Interviewer: What surface does the binder cover?

Designer: A patch of strands and neighbouring loops on a cerebellin-3-like protein from the oyster Saccostrea cucullata, with aromatic, polar and charged side chains. The binder, a 79-residue miniprotein, lays its second and third helices across it. All structures and binding effects here are computed, not measured, and may be mistaken.

Interviewer: The target sequence is: MNCSVAFSAYQSTAKSYKEHETWIYDTVLVNDGSSYERTTGIFTAPSDGTYGFTWATLTEPNKMAHPLLRVNGQYKGFTAFNNSATSQRFWSSGSNTVLIRLKKGDKVNIASGYGAAYAREKFTSFSGWKMH

The starting binder is: QQEEFMKRLLAIRKAGREAVKAKDEAAFKAALDEFNAAMIPVYQAEGNGFKPSEELAQLLREMHAEFEEGMEFFAKLNQ

Predicted structure:
Amino acid sequence: MNCSVAFSAYQSTAKSYKEHETWIYDTVLVNDGSSYERTTGIFTAPSDGTYGFTWATLTEPNKMAHPLLRVNGQYKGFTAFNNSATSQRFWSSGSNTVLIRLKKGDKVNIASGYGAAYAREKFTSFSGWKMH
Amino acid sequence: QQEEFMKRLLAIRKAGREAVKAKDEAAFKAALDEFNAAMIPVYQAEGNGFKPSEELAQLLREMHAEFEEGMEFFAKLNQ
Repeated sequence: MNCSVAFSAYQSTAKSYKEHETWIYDTVLVNDGSSYERTTGIFTAPSDGTYGFTWATLTEPNKMAHPLLRVNGQYKGFTAFNNSATSQRFWSSGSNTVLIRLKKGDKVNIASGYGAAYAREKFTSFSGWKMH
Repeated sequence: QQEEFMKRLLAIRKAGREAVKAKDEAAFKAALDEFNAAMIPVYQAEGNGFKPSEELAQLLREMHAEFEEGMEFFAKLNQ
């Protein structure tokens, strides 16, 4: 029986996101169990369990982003990234990883907090997997 | 309770603005770190179903934008 549940996706193009907007990772590398929807950016838990999620954001110099993990519209995973400019850096990346217990049907996505965000292509990514 | 949190945010905002005026990047980064730390309980409260007031939400938006402007200011100063 195939019990694998995992996805990995990234942005194909740079995108601007408004306050509280769901981030769309439109290019899918892995979607075992078909639980990630590339057009909405939403992962739906196919069963009860403990899940891991990691998200990384590439942003431009001198930008701040609060890309946050939501479960059923409620923020459950936090990151704040402020890219301080130096003459040596053109852009940089920040990330966080969480483990979280989900019930079947729970919806997980990345969204902005109270600030707008600009996320660069390719290295702005979202992945998730079921433990066990 | 919310009055004390608003007072904390306004103090952080003031510290950031003063650091920019003084061209003090270390003080600016400290204020930015304090802003990001203050956002944790805001997001936690929303995760528990407690939305901020419109006044608080507007302050948060303004502070986010102001800290980005400050980061841009120091980036240009370092060129």

Each variant is compared with the baseline, the best design so far. Take binder Ala57 to Lys with His64 to Glu. Ala57 touches target Tyr114, while His64 lies against target Met64 and Gly115 and hydrogen-bonds to the Met64 backbone. Can this variant out-bind the baseline?

Designer: No, it is predicted to tie. Lys57 still touches target Tyr114, and Glu64 keeps only Gly115. Binder Tyr43 loses a backbone hydrogen bond, but binder Glu68 gains packing on target Met64, which may compensate. A tie leaves the baseline in place.

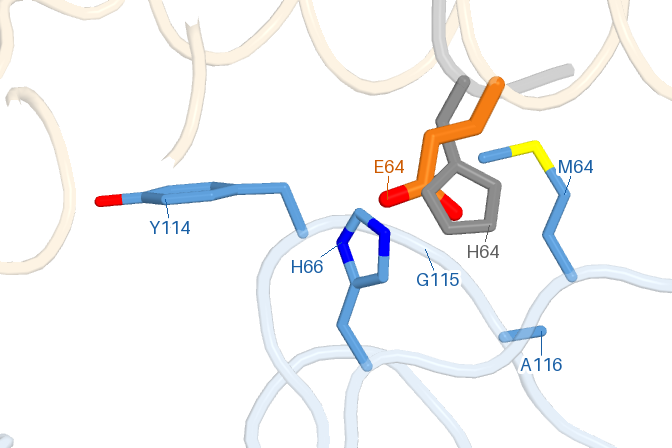
Binder His64 to Glu near target Met64, Tyr114 and Gly115, with the old side chain gray, the new one orange and target residues blue. The close-ups each come from a single predicted structure, whose polar contacts are dashed; the text counts only contacts that most of the models share.

Interviewer: Binder Tyr43 nestles among target His66, Leu68, Tyr75, Phe78, Gly113 and Tyr114, hydrogen-bonding to His66 and the Tyr114 backbone. If the baseline acquires Tyr43 to Gln, which way would binding move?

Designer: Downward, most likely. No reliable bound arrangement emerges. A flexible, polar amide is probably a poor filling for this largely hydrophobic pocket.

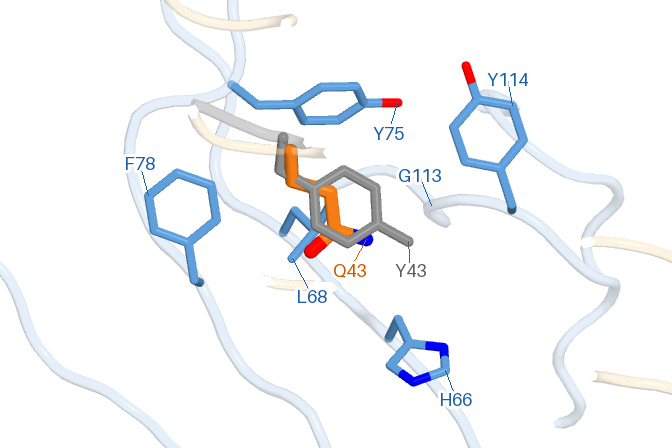
Binder Tyr43 to Gln beside target His66, Leu68, Tyr75 and Phe78.

Interviewer: At the same pocket, tell me what Tyr43 to Leu does to affinity.

Designer: It leaves predicted affinity about unchanged. Leucine gives up the hydrogen bonds but still rests against target Leu68, Tyr75 and Tyr114. Set beside glutamine, that suggests hydrophobic packing matters more here than the hydroxyl.

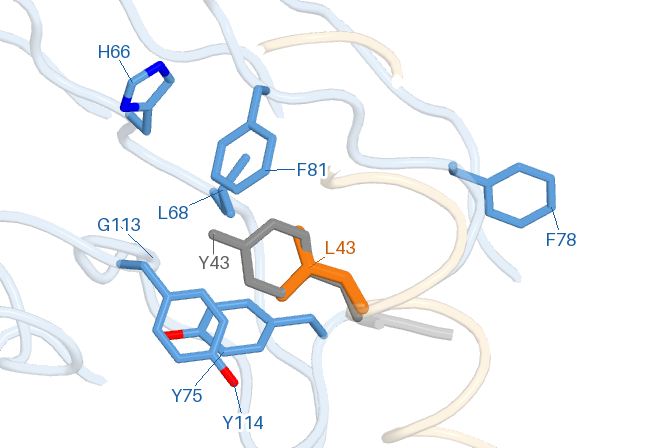
Binder Tyr43 to Leu beside target Leu68, Tyr75 and Tyr114.

Interviewer: Binder Glu68 leans on target Lys63 and hydrogen-bonds to the target's Met64 backbone. Your verdict on Glu68 to Ser: tighter, looser or the same?

Designer: The same, in the prediction. Serine only grazes target Met64, and binder Tyr43 loses its backbone bond. However, binder Glu72 forms a salt bridge with target Lys63 and binder Ala75 meets target Asn62, perhaps offsetting the losses.

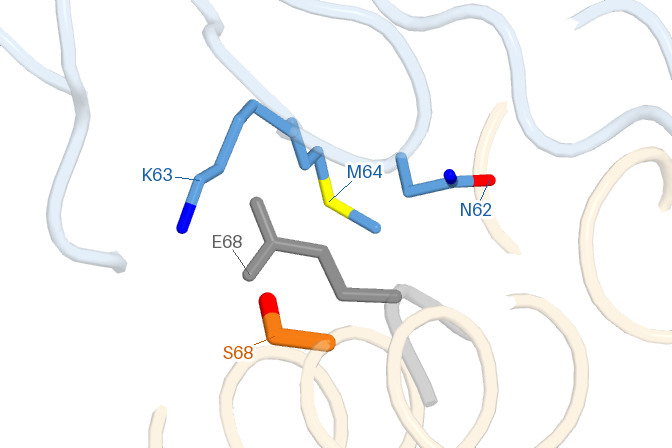
Binder Glu68 to Ser near target Asn62, Lys63 and Met64.

Interviewer: Binder Asn36 hydrogen-bonds to target His66 and Asn82 and touches Ala80. How would you characterise the impact of Asn36 to Met on the bound state?

Designer: The modelled bound state is destabilised. Methionine merely brushes target His66, Phe81 and Asn82, and binder Tyr43 stops packing against His66. It seems to give up polar bonds without finding good packing in return.

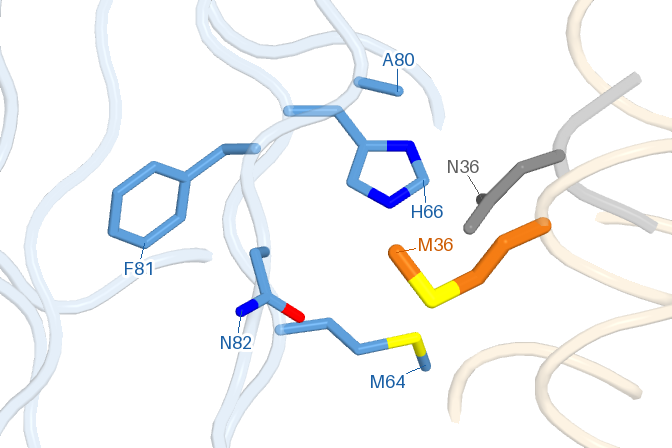
Binder Asn36 to Met near target His66, Phe81 and Asn82.

Interviewer: Binder Asn48, in the second helix, has no lasting contact with the target. Does Asn48 to Thr improve the fit at the interface?

Designer: Yes, predicted binding improves, and Thr48 joins the baseline. Threonine makes no lasting contact either, so the contacts don't explain the gain.

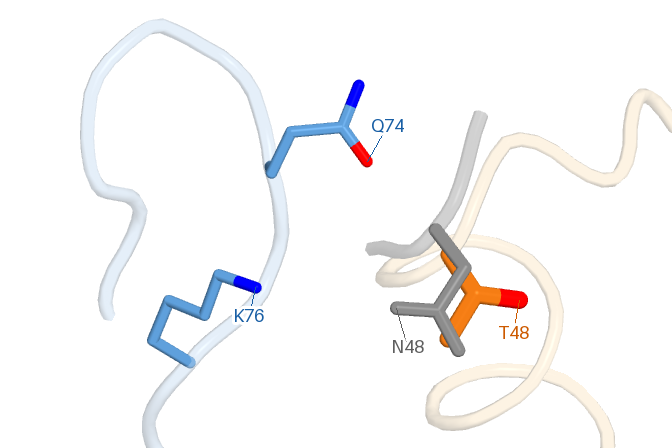
Binder Asn48 to Thr with target Gln74 and Lys76.

Interviewer: Now pair Asn36 to Gln with Leu60 to Pro. In this baseline, binder Asn36 bonds to target His66, and Leu60 sits against target Tyr114. Can the variant out-bind the baseline?

Designer: No, it is predicted to fall short. Gln36 loses the bond and only skims target Ala80, Phe81 and Asn82. Pro60 still touches target Tyr114, but binder Ala57 no longer does, and a new salt bridge from binder Glu68 to target Lys63 isn't enough. Proline tends to distort helices, so either edit could be responsible.

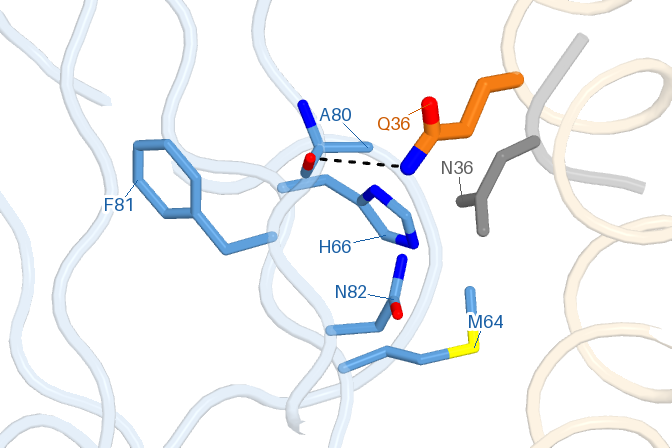
Binder Asn36 to Gln near target His66, Ala80, Phe81 and Asn82.

Interviewer: Binder His64 now hydrogen-bonds to the backbone of target Met64, Tyr114 and Ala116, and packs against Met64 and Gly115. With His64 to Ala, where would binding go?

Designer: Most likely down. Alanine scarcely reaches target Met64, Tyr114 or Gly115. A methyl group is probably too small for this space, and it cannot hydrogen-bond.

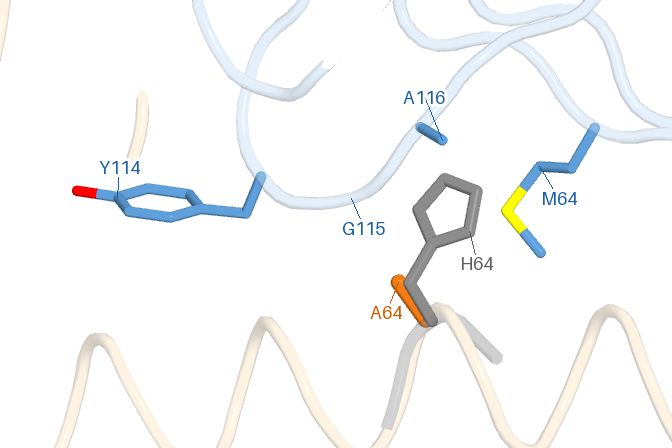
Binder His64 to Ala beside target Met64, Tyr114, Gly115 and Ala116.

Interviewer: Binder Ala57 touches target Tyr114. Tell me what Ala57 to Arg does to affinity.

Designer: Computed affinity stays about level. Arginine keeps that contact and adds a salt bridge to target Glu19, while binder Pro52 also meets Tyr114. Binder Arg61 already pairs with Glu19, so another positive charge may add little.

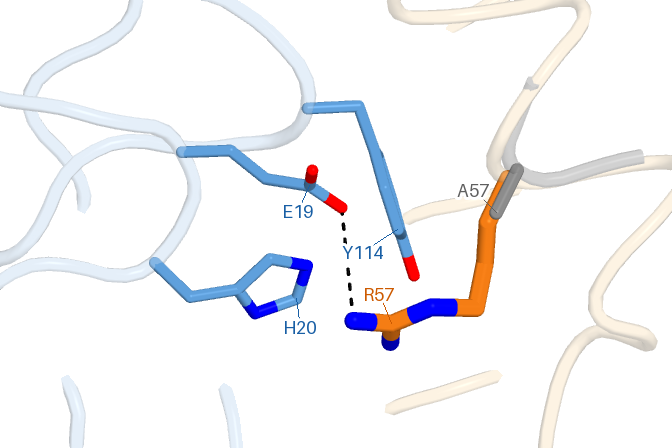
Binder Ala57 to Arg near target Glu19 and Tyr114.

Interviewer: Binder Glu46 packs against target Tyr75 and Tyr114 and hydrogen-bonds to the latter, while Arg61 has that salt bridge with target Glu19. Glu46 to Asp with Arg61 to Asn: tighter, looser or the same?

Designer: Far looser, by prediction, with no dependable placement on the target. Both side chains shorten and the positive charge disappears, so both may fail to reach their partners. Their shares of the loss can't be separated.

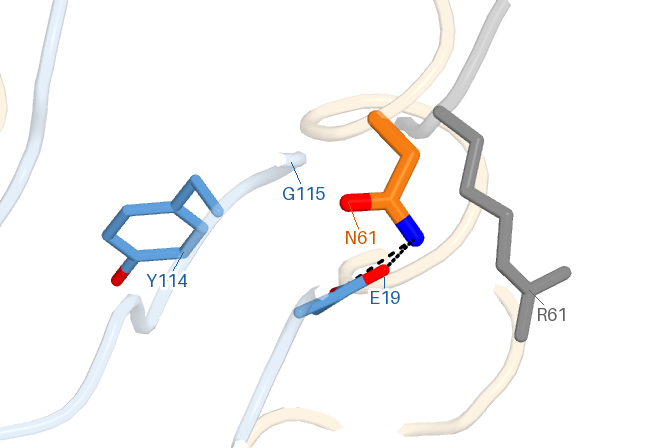
Binder Arg61 to Asn near target Glu19, Tyr114 and Gly115.

Interviewer: Consider Asn36 to Glu with Phe74 to Val. Binder Asn36 bonds to target His66, and Phe74 has no stable target contact. How is the bound state affected?

Designer: It is essentially unaltered in the model. Glu36 hydrogen-bonds to target His66 and Asn83 and touches Phe81, while Val74 stays clear. Binder Leu32 loses target Met64 and binder Met39 loses target His66, so gains and losses may cancel. A longer side chain can apparently fit at 36.

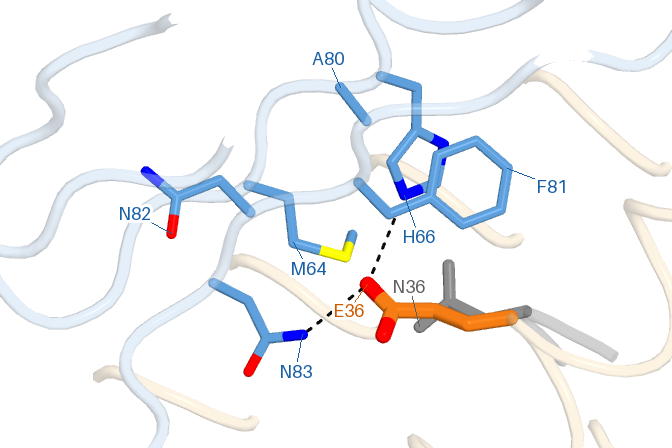
Binder Asn36 to Glu near target His66, Phe81 and Asn83.

Interviewer: Binder Asn78, near the end of the third helix, makes no persistent contact. Does Asn78 to Thr improve complementarity?

Designer: No, predicted binding is about unchanged. Threonine touches target Thr86 and hydrogen-bonds to its backbone, but a bond at the rim may do little more than replace one to water.

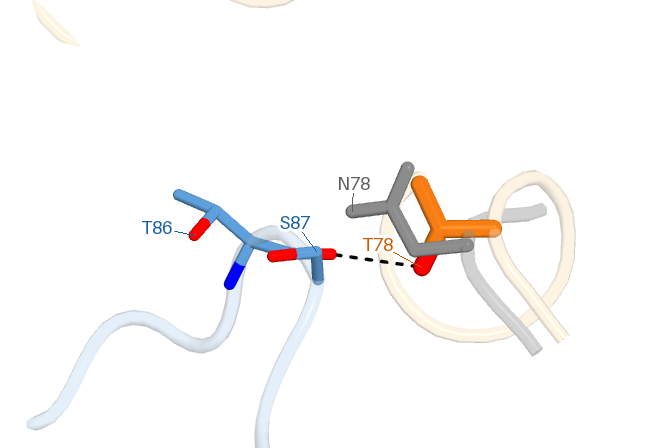
Binder Asn78 to Thr near target Thr86 and Ser87.

Interviewer: Binder Asn36 bonds to target His66, and binder Met39 packs against that same histidine. Can Asn36 to Asp with Met39 to Tyr out-bind the baseline?

Designer: No, the prediction has it falling short. Asp36 keeps the bond, and Tyr39 touches target His66 and Tyr114 and bonds to the Tyr114 backbone. The contacts don't account for the drop, and neither edit is isolated.

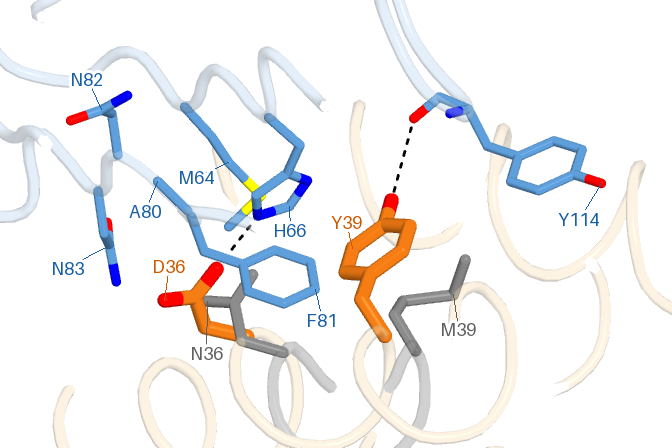
Binder Asn36 to Asp and Met39 to Tyr near target His66, Asn82 and Tyr114.

Interviewer: Suppose the present baseline, with Thr48, acquires Glu68 to Ser. Binder Glu68 still touches target Lys63 and bonds to the target's Met64 backbone. Which way would binding move?

Designer: Downward, most likely. Serine again just grazes target Met64, and binder His64 loses its bond to the target's Ala116 backbone. The compensating contacts seen earlier don't appear, which may be why an edit that tied before now costs something.

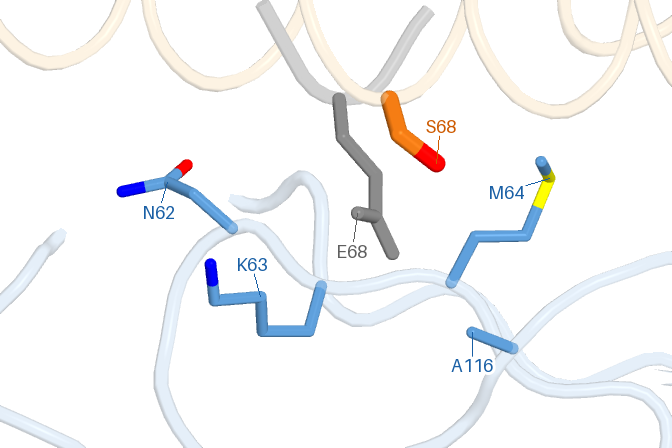
Binder Glu68 to Ser with target Lys63, Met64 and Ala116.

Interviewer: Binder Met39 rests on target His66, and the backbone of binder Gly47 hydrogen-bonds to target Lys76. Tell me what Met39 to Glu with Gly47 to Asn does to affinity.

Designer: It raises predicted affinity, and both edits are carried forward. Glu39 hydrogen-bonds to target His66. Asn47 packs against target Gln74 and Tyr75, bonding through its own backbone to Gln74 and also to the Tyr75 backbone. Binder Ile40 gains target Phe78, binder Asn36 bonds to target Asn82, and binder Glu68 packs on target Met64. Binder Tyr43 lets go of His66, and binder Glu46 loses its packing on target Tyr114. A new partner for the histidine and wider coverage of the strand could both help, but the credit belongs to the pair.

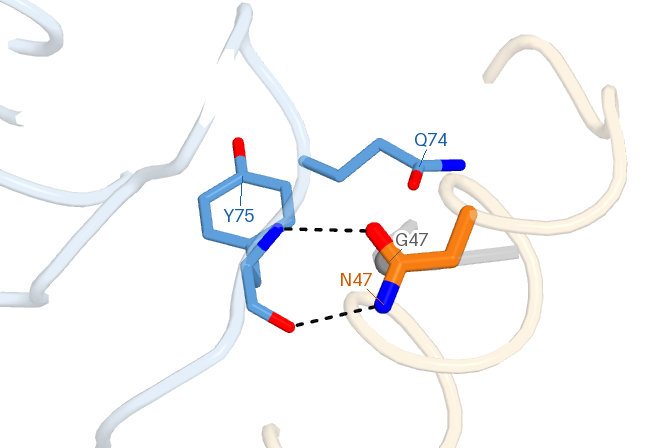
Binder Gly47 to Asn beside target Gln74 and Tyr75.

Interviewer: Binder His64 at this point packs against target Met64 and Gly115. Your verdict on His64 to Tyr: tighter, looser or the same?

Designer: Tighter, as modelled, so Tyr64 enters the baseline. It keeps those contacts and reaches target His66, while binder Phe67 settles against target Met64. With alanine doing worse and glutamate tying as part of a pair, the likely lesson is that this space rewards a large ring that fills it.

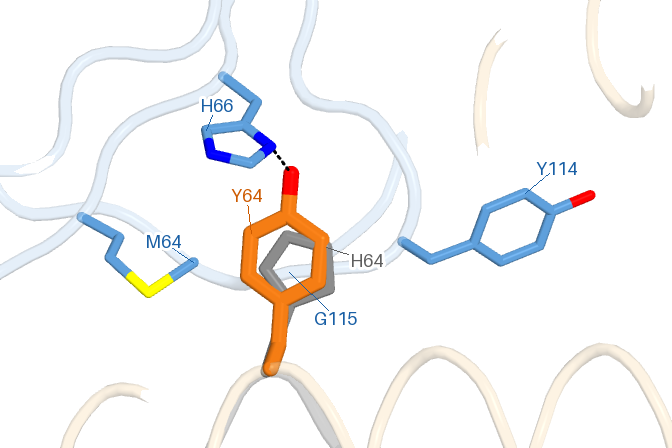
Binder His64 to Tyr beside target Met64, His66 and Gly115.

Interviewer: Next come Arg61 to Tyr and Glu68 to Phe. Binder Arg61 pairs with target Glu19, while Glu68 lies against target Lys63 and Met64 and bonds to the Met64 backbone. What is the impact on the bound state?

Designer: It is strongly destabilised in the prediction, with no convincing bound geometry. The rings replace charged side chains that face opposite charges, and phenylalanine cannot keep the hydrogen bond. Both variants lacking Arg61 fare very poorly, which suggests it matters, though each carries another edit.

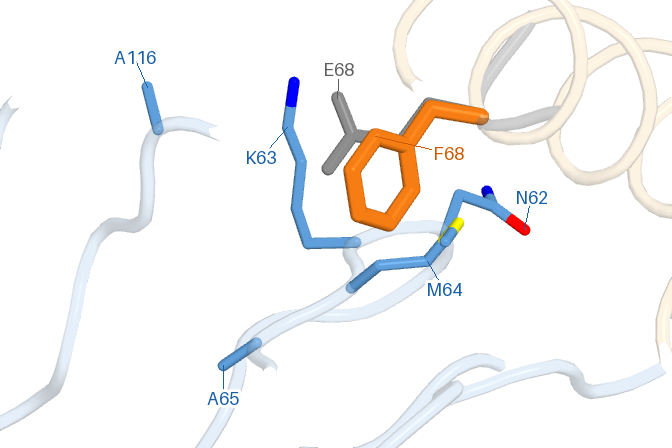
Binder Glu68 to Phe, with the variant laid onto the earlier design's pose, near target Lys63 and Met64.

Interviewer: Binder Asn36 bonds to target His66 and touches Ala80, while Ala65 has no consistent contact. Does Asn36 to Ser with Ala65 to Lys improve complementarity?

Designer: Yes, computed binding improves, and both edits are kept. Ser36 hydrogen-bonds to target Asn82, and Lys65 makes no consistent contact. With binder Glu39 attending to target His66, a small polar residue may suffice at 36, though an indirect effect of the lysine is also possible.

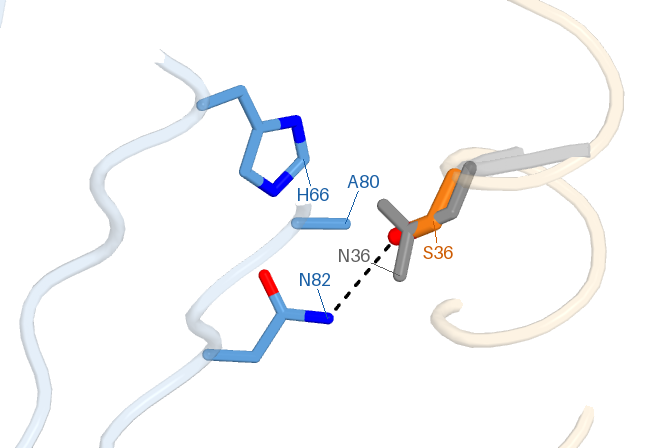
Binder Asn36 to Ser near target His66, Ala80 and Asn82.

Interviewer: Which design is best overall?

Designer: That last variant, carrying Ser36, Glu39, Asn47, Thr48, Tyr64 and Lys65. It is predicted to bind far better than the start, with a confidently modelled interface.

Its sequence is: QQEEFMKRLLAIRKAGREAVKAKDEAAFKAALDEFSAAEIPVYQAENTGFKPSEELAQLLREMYKEFEEGMEFFAKLNQ

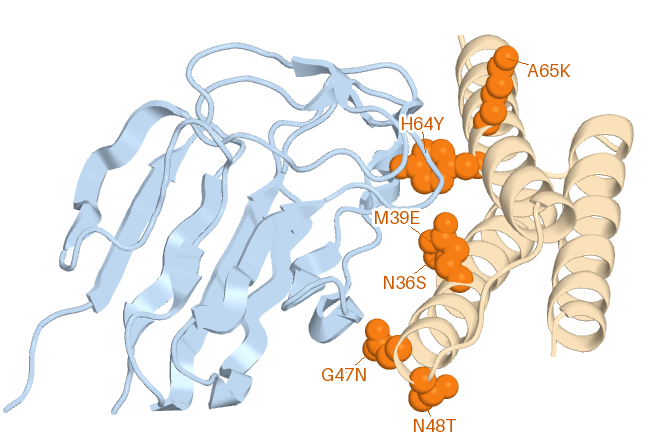
The whole final complex, with the target pale blue, the binder pale orange and side chains that differ from the start as orange spheres.

Interviewer: So what does this target want from a binder?

Designer: The predictions favor hydrophobic packing in two places. Binder position 43 wants tyrosine or leucine against target Leu68, Tyr75 and Tyr114. Target Met64 is surrounded by binder Leu32, Phe35, Phe67, Met71 and Tyr64, whose ring also reaches target His66 and finally hydrogen-bonds to the backbone there.

Around these, they favor well-matched polar groups on the binder: Ser36 for target Asn82, Glu39 for His66, and Asn47 for Gln74 and Tyr75, although each arrived in a pair. They also favor keeping binder Glu46 by target Tyr114, Arg61 by Glu19, and Glu68 by Lys63 and the Met64 backbone.

They argue against glutamine at binder position 43, alanine at 64 and methionine at 36, and against shortening 46 and 61 together or putting rings at both 61 and 68. Extra contacts at 57 and 78 bring no predicted gain.